Researcher: The target is the mitochondrial 10 kDa heat shock protein.

Its sequence is: IKFLPLFDRVLVERFTAETVTKGGIMLPEKSQGKVLQATVVAVGPGSVTQKGEIHPVSVKVGEKVLLPEYGGTKVILDDKDYFLFRDADILGKYVE

The starting minibinder is: SDDANQRFFDILMQISEDVERARSAAQLRRSINRYIRENPEFADQARAERAEALEMYRAMYGQ

The two are predicted to dock like this:
């Protein structure tokens, strides 16, 4: 990816959750909400404070994060789906 | 819509490159003003992005 998110935006790739019932009897609704786990693939420089300083984003490339059920902007880069979120809207990151 | 999101994302990509490459805040403003003229359906959004971009440029480069 050759995209630098603007300001405090974070580009993420959502995990694909797929549930397939053996025998094809029951499939999840495709209109359900988005998968909430994602990997950070790019981060912006942050936001400008009242003092004119840059406050960096709270996450780093490669970290796994928990997203809200709503929000974010879907974007397509190189035929692959990604999502832009503001850093403050990301609910948390998984630590290992 | 997805088409509108993708077109605005293309504008964000151009602004992001210009923040890194512009020689001055004035040049950055002119570049973003061109995007606004070329994409009037995003004018309000692009003006908001212009304001943030200029703040970020000044914070990054001391201008």

Every structure and binding outcome here is a computed prediction, not a measurement.

In the binder, F9 on helix 1 rests against the target's F3, V75, L77 and L84, and E55 on helix 3 touches target V48. Does the F9E+E55A variant hold on to the target more tightly?

Modeller: Seemingly not; its predicted grip loosens, and the starting design remains the parent. The variant cannot be placed reliably, so its contacts are unknown. Putting a carboxylate into a hydrophobic patch is probably costly, though the two substitutions cannot be judged separately.

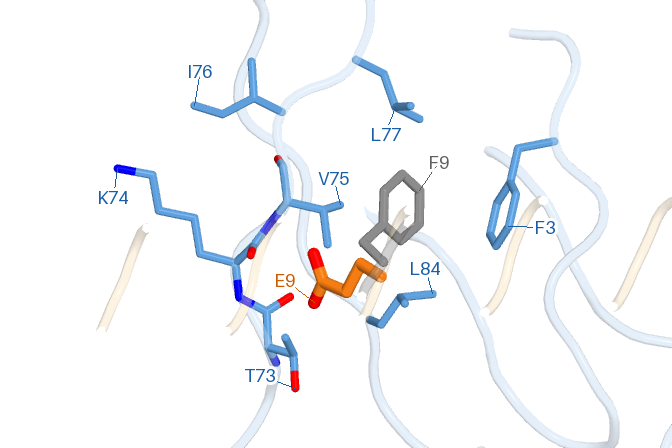
F9E is laid onto the parent's pose, with the old side chain gray, the new one orange and target residues, including F3, V75, L77 and L84, blue. Only one of the repeated predictions is pictured each time, with dashes for its possible hydrogen bonds; the description keeps to bonds found in a majority of the models.

Researcher: Binder E49, on helix 3, forms a salt bridge with target R9. Following E49M, how does the binder compare with the parent?

Modeller: It is predicted to bind worse, so E49 stays. No dependable pose emerges, but methionine has no charge to pair with arginine, which may explain the loss.

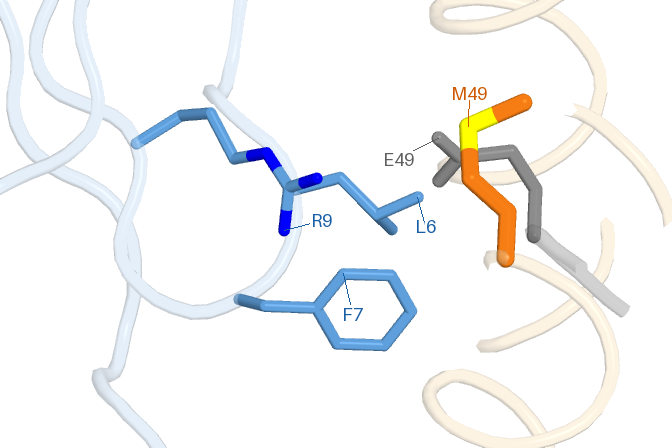
E49M is shown with target L6, F7 and R9.

Researcher: On the same helix, E52 lies against target F7 and forms a salt bridge with target R86, but sits near the like charge of target D8. What does E52T do to binding?

Modeller: It weakens predicted binding and is dropped. The variant's placement is uncertain. A short, neutral threonine presumably gives up more at R86 than it gains by easing repulsion from D8.

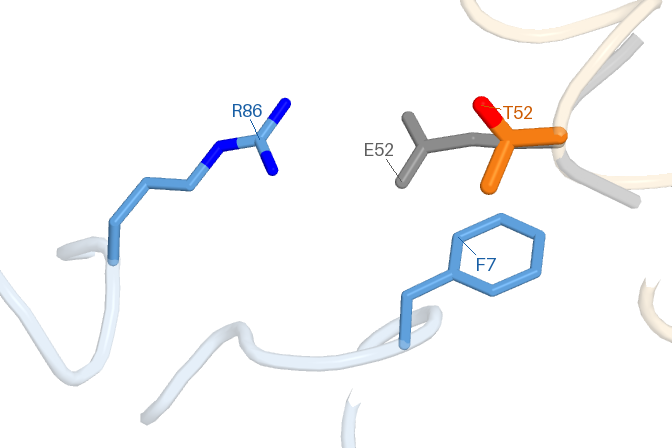
E52T is shown with target F7 and R86.

Researcher: Also on helix 3, A46 has no consistent contact with the target, while E55 touches target V48. If the parent acquires A46L+E55Q, which way would binding move?

Modeller: Upward, the predictions suggest, and this variant becomes the parent. L46 still makes no lasting contact, and Q55 keeps the one with V48. The contacts do not explain the gain, and neither substitution can take the credit alone.

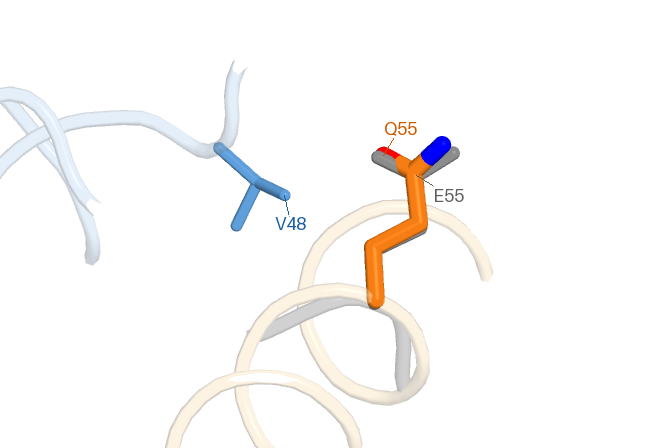
E55Q is shown beside target V48.

Researcher: Binder D10, on helix 1, has no regular partner on the target. Does D10Y favour or disfavour binding?

Modeller: It favours predicted binding and joins A46L+E55Q in the parent. Y10 just grazes target I76. The ring may cover a little hydrophobic surface that aspartate cannot, although so light a contact is a thin explanation.

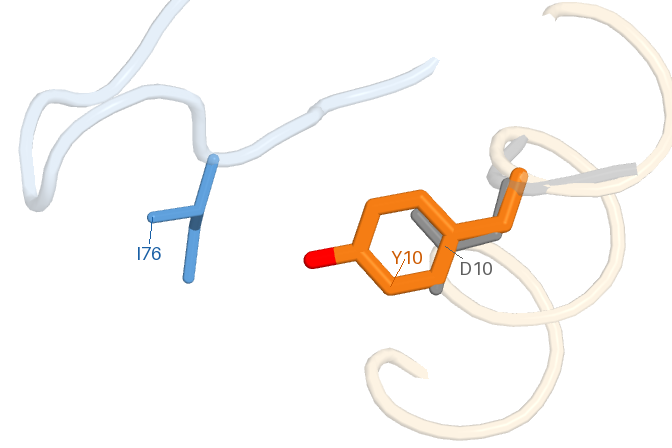
D10Y is shown beside target I76.

Researcher: Binder F9 sits among target F3, V75, L77 and L84, and M60 on helix 3 brushes target I54. Should F9Y+M60K be considered a downgrade from the parent?

Modeller: Yes, a large predicted downgrade, and neither substitution is kept. Y9 retains F3, V75 and L84 but loses L77, while K60 settles against I54. Elsewhere, binder D2 gains a salt bridge to target K74, binder Q6 a hydrogen bond to that residue's backbone, and binder L12 a contact with target L6, yet these do not compensate. A hydroxyl or a charge beside hydrophobic residues could be responsible.

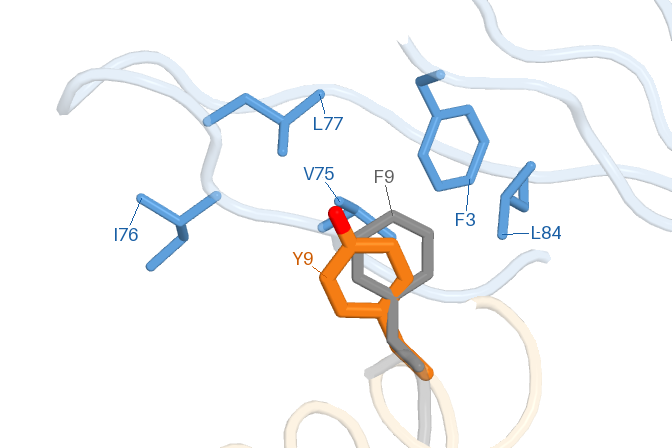
F9Y is shown with target F3, V75, I76, L77 and L84.

Researcher: Binder E52 still touches target F7 and pairs with target R86, close to target D8. Does the E52L variant hold on more tightly?

Modeller: Seemingly not; its modelled grip loosens, and the parent stands. L52 keeps the F7 contact, and binder S16 gains one with target L6, but the salt bridge is gone. Hydrophobic contact here apparently cannot replace the charge pair, even with the repulsion from D8 removed.

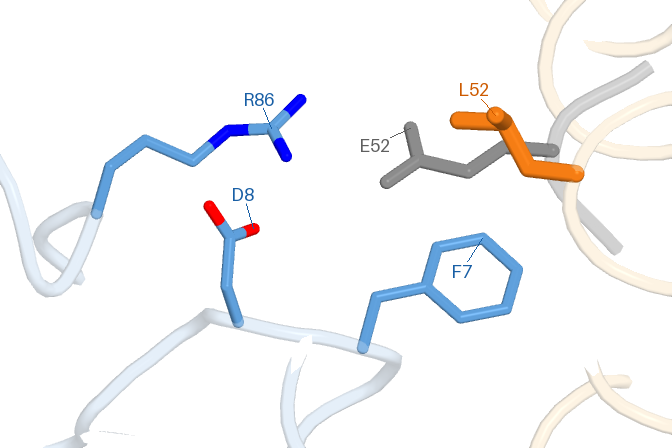
E52L is shown with target F7, D8 and R86.

Researcher: E49R reverses the charge of the binder residue that pairs with target R9. How does this variant compare with the parent?

Modeller: It is predicted to bind far worse and is set aside. There is no trustworthy pose to inspect, but an arginine facing R9 would be expected to turn attraction into repulsion.

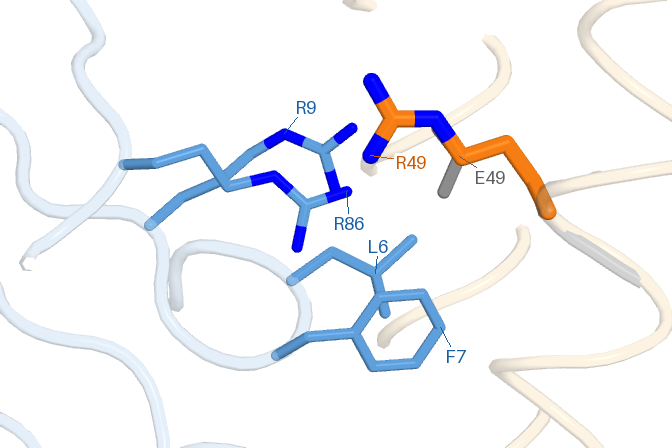
E49R is laid onto the parent's pose near target L6, F7, R9 and R86.

Researcher: Binder A59, near the end of helix 3, nestles against target V48 and I54. What does A59D do to binding?

Modeller: It greatly weakens predicted binding, so alanine stays. The new contacts are unresolved. A methyl group suits those two hydrophobic strand residues, whereas aspartate probably crowds them and has to shed water from its charge.

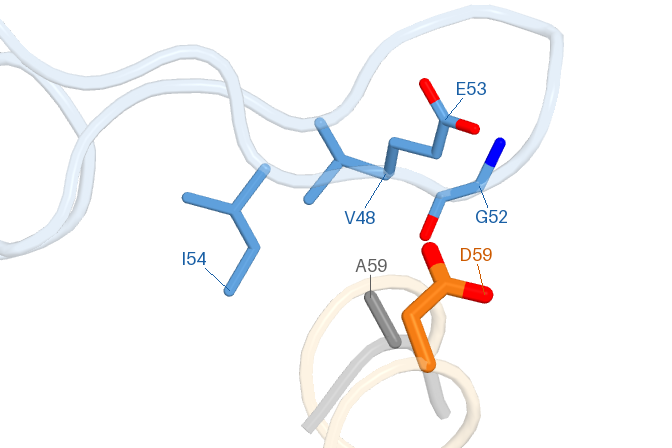
A59D is shown with target V48, G52, E53 and I54.

Researcher: Binder Q6, on helix 1, touches target I76 and hydrogen-bonds to its backbone, while binder E52 meets target F7 and R86. If the parent acquires Q6M+E52L, which way would binding move?

Modeller: Sharply downward, by prediction, and the pair is dropped. M6 lies against target V75 and I76 without the hydrogen bond, and L52 keeps only F7. E52L alone costs less on this same parent, so Q6M seems to add harm, plausibly because methionine cannot replace the amide's bond to the target strand.

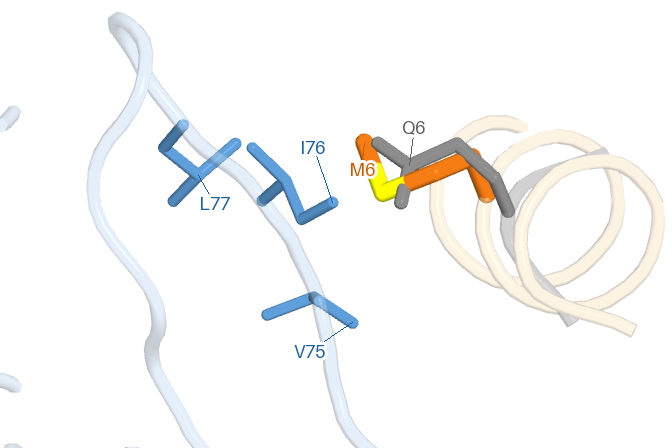
Q6M is shown with target V75, I76 and L77.

Researcher: Binder F9 contacts target F3, V75, L77 and L84, and A53 on helix 3 rests on target F7. Does F9Y+A53S favour or disfavour binding?

Modeller: It strongly disfavours computed binding, leaving the parent unchanged. No clear binding arrangement appears. Each substitution adds a hydroxyl at a hydrophobic contact, where it may lack a hydrogen-bond partner. Both variants containing F9Y fare badly, which casts suspicion on tyrosine, but neither isolates it.

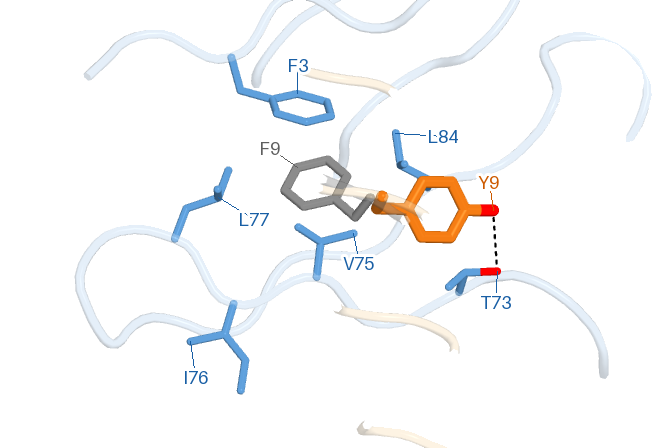
F9Y is shown with target F3, T73, V75, I76, L77 and L84.

Researcher: E49N puts an amide in place of the binder carboxylate that pairs with target R9. Should this variant be considered a downgrade?

Modeller: Yes, a severe one in the predictions, and it is not kept. Its pose is uncertain too. Hydrophobic, positive and neutral polar replacements all lose at this position, which suggests that the negative charge facing R9 is what matters.

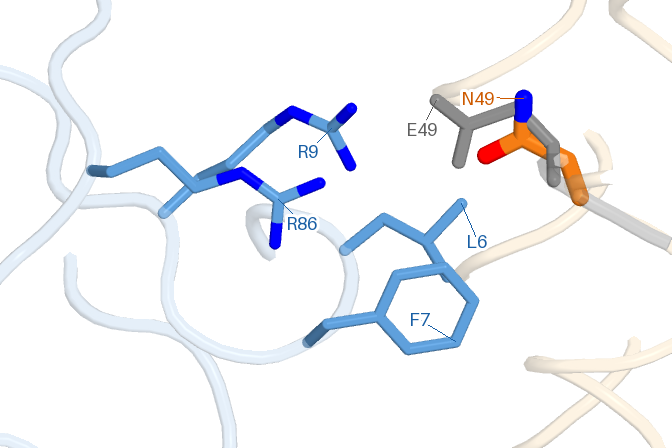
E49N is shown with target L6, F7, R9 and R86.

Researcher: Binder L12, on helix 1, lightly touches target L6 and R9, and binder A59 sits against target V48 and I54. Does the L12I+A59E variant hold on more tightly?

Modeller: Seemingly not; its predicted grip loosens greatly, and the parent stays. Its contacts cannot be read with confidence. The result resembles that of A59D, consistent with an acid being unwelcome beside V48 and I54, though L12I may contribute.

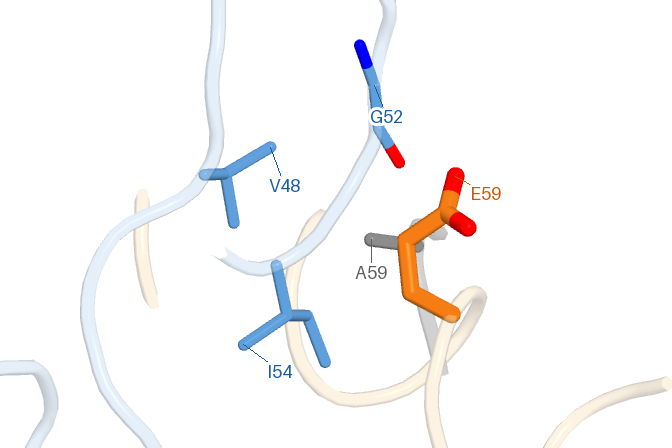
A59E is shown with target V48, G52 and I54.

Researcher: Binder Q55 leans on target V48. Following Q55D, how does the binder compare with the parent?

Modeller: It is predicted to bind comparably, and the parent keeps Q55. D55 still touches V48. This position appears to tolerate a shorter, charged side chain, which cautions against attributing the gain from A46L+E55Q simply to removing a charge.

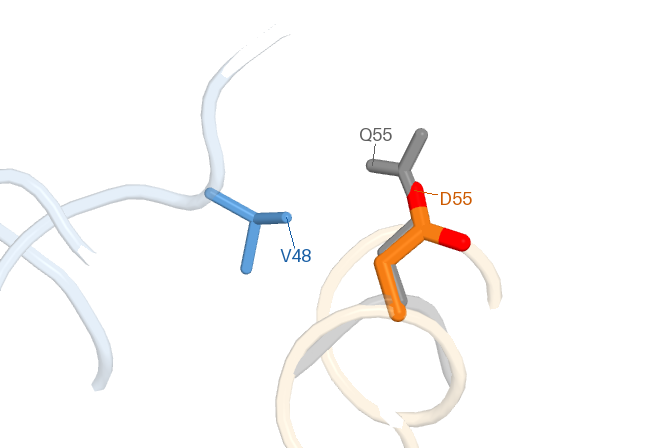
Q55D is shown beside target V48.

Researcher: Binder V19, on helix 1, makes no persistent contact with the target. What does V19F do to binding?

Modeller: It greatly strengthens predicted binding and is carried into the parent. F19 has no stable target contact either, but binder L12 and S16 now both sit against target L6. The larger ring may adjust packing within the binder and seat helix 1 better, though that indirect effect is only an inference.

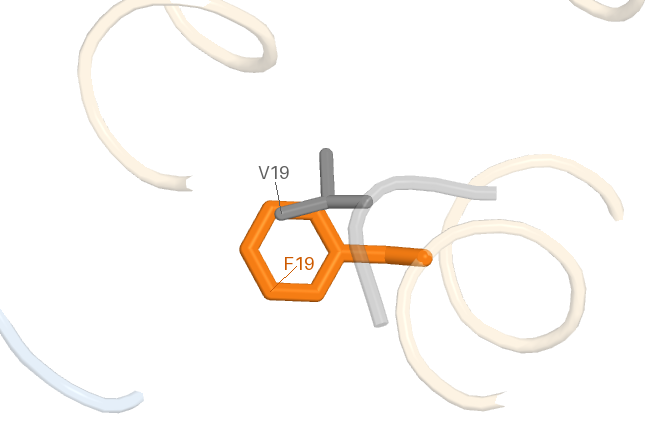
V19F is shown with no target residue close enough to be drawn.

Researcher: In this parent, binder E52 still touches target F7 and bridges to target R86, near target D8. If it acquires E52T, which way would binding move?

Modeller: Downward, according to the predictions, as in the starting design, so E52 remains. T52 keeps F7 but loses the salt bridge, while binder L12 gains a contact with target R9. As with leucine, the likely cost is the missing charge opposite R86.

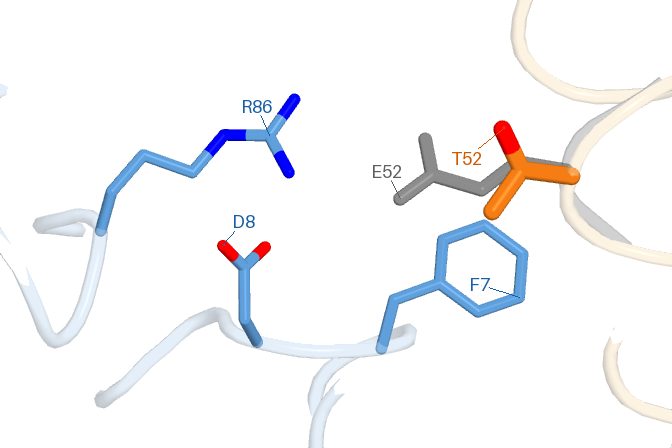
E52T is shown with target F7, D8 and R86.

Researcher: Binder L12 now rests against target L6. Should the L12Y variant be considered a downgrade?

Modeller: Yes, a large predicted downgrade, and leucine stays. Y12 reaches target F3, L6 and L84 and hydrogen-bonds to the L6 backbone, and binder E52 gains a salt bridge with target R9. However, binder F9 loses target L77. The bulky tyrosine may intrude on the patch that F9 occupies, so added contacts need not mean a better fit.

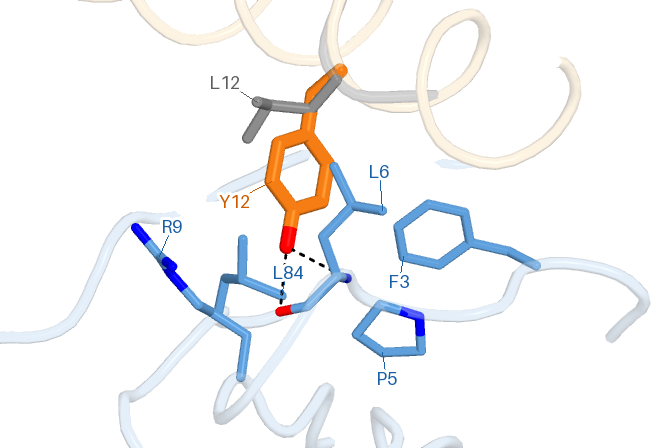
L12Y is shown with target F3, P5, L6, R9 and L84.

Researcher: Which design is best overall?

Modeller: The one carrying D10Y+V19F+A46L+E55Q. It is predicted to bind far better than the starting design, with a confidently modelled interface.

Its sequence is: SDDANQRFFYILMQISEDFERARSAAQLRRSINRYIRENPEFADQLRAERAEALQMYRAMYGQ

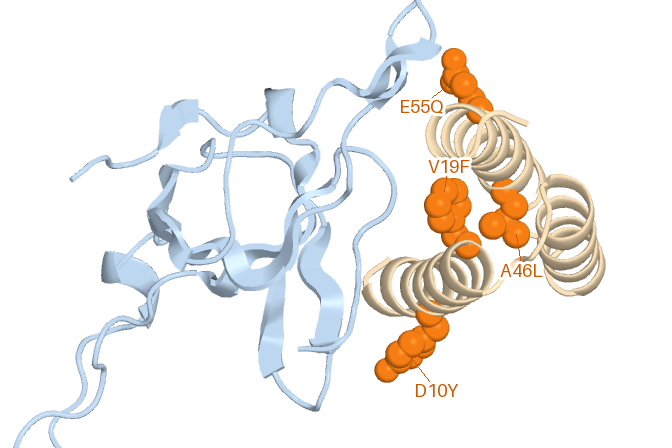
The whole final complex is shown with the target pale blue, the binder pale orange and the side chains that differ from the start as orange spheres.

Researcher: What does this target want from a binder?

Modeller: The predictions favour two helices that combine snug hydrophobic contacts with specific polar ones. On binder helix 1, they favour phenylalanine at position 9 against target F3, V75, L77 and L84, leucine at 12 against target L6, and glutamine at 6 bonding to the target I76 backbone. On helix 3, they favour glutamates at 49 and 52, facing target R9 and R86 respectively, and a small nonpolar residue at 59 beside target V48 and I54. Alanine at 53 probably suits target F7, while position 55 accepts either glutamine or aspartate.

Other binder residues contribute contacts but are never varied. Among them, M13 meets target F3 and L77, S16 bonds to the target L4 backbone, and M56 spans target F7, P45, S47, V48 and I54.

The predictions argue against removing either salt bridge, placing an acid at 59 or putting tyrosine at 12. Polar replacements at 9 and methionine at 6 also look unfavourable, though that evidence comes from paired substitutions. The predicted gains come from the margins of the interface or outside it: Y10, the L46 and Q55 pair, and above all F19. The favoured approach is to preserve the central contacts and vary the positions around them.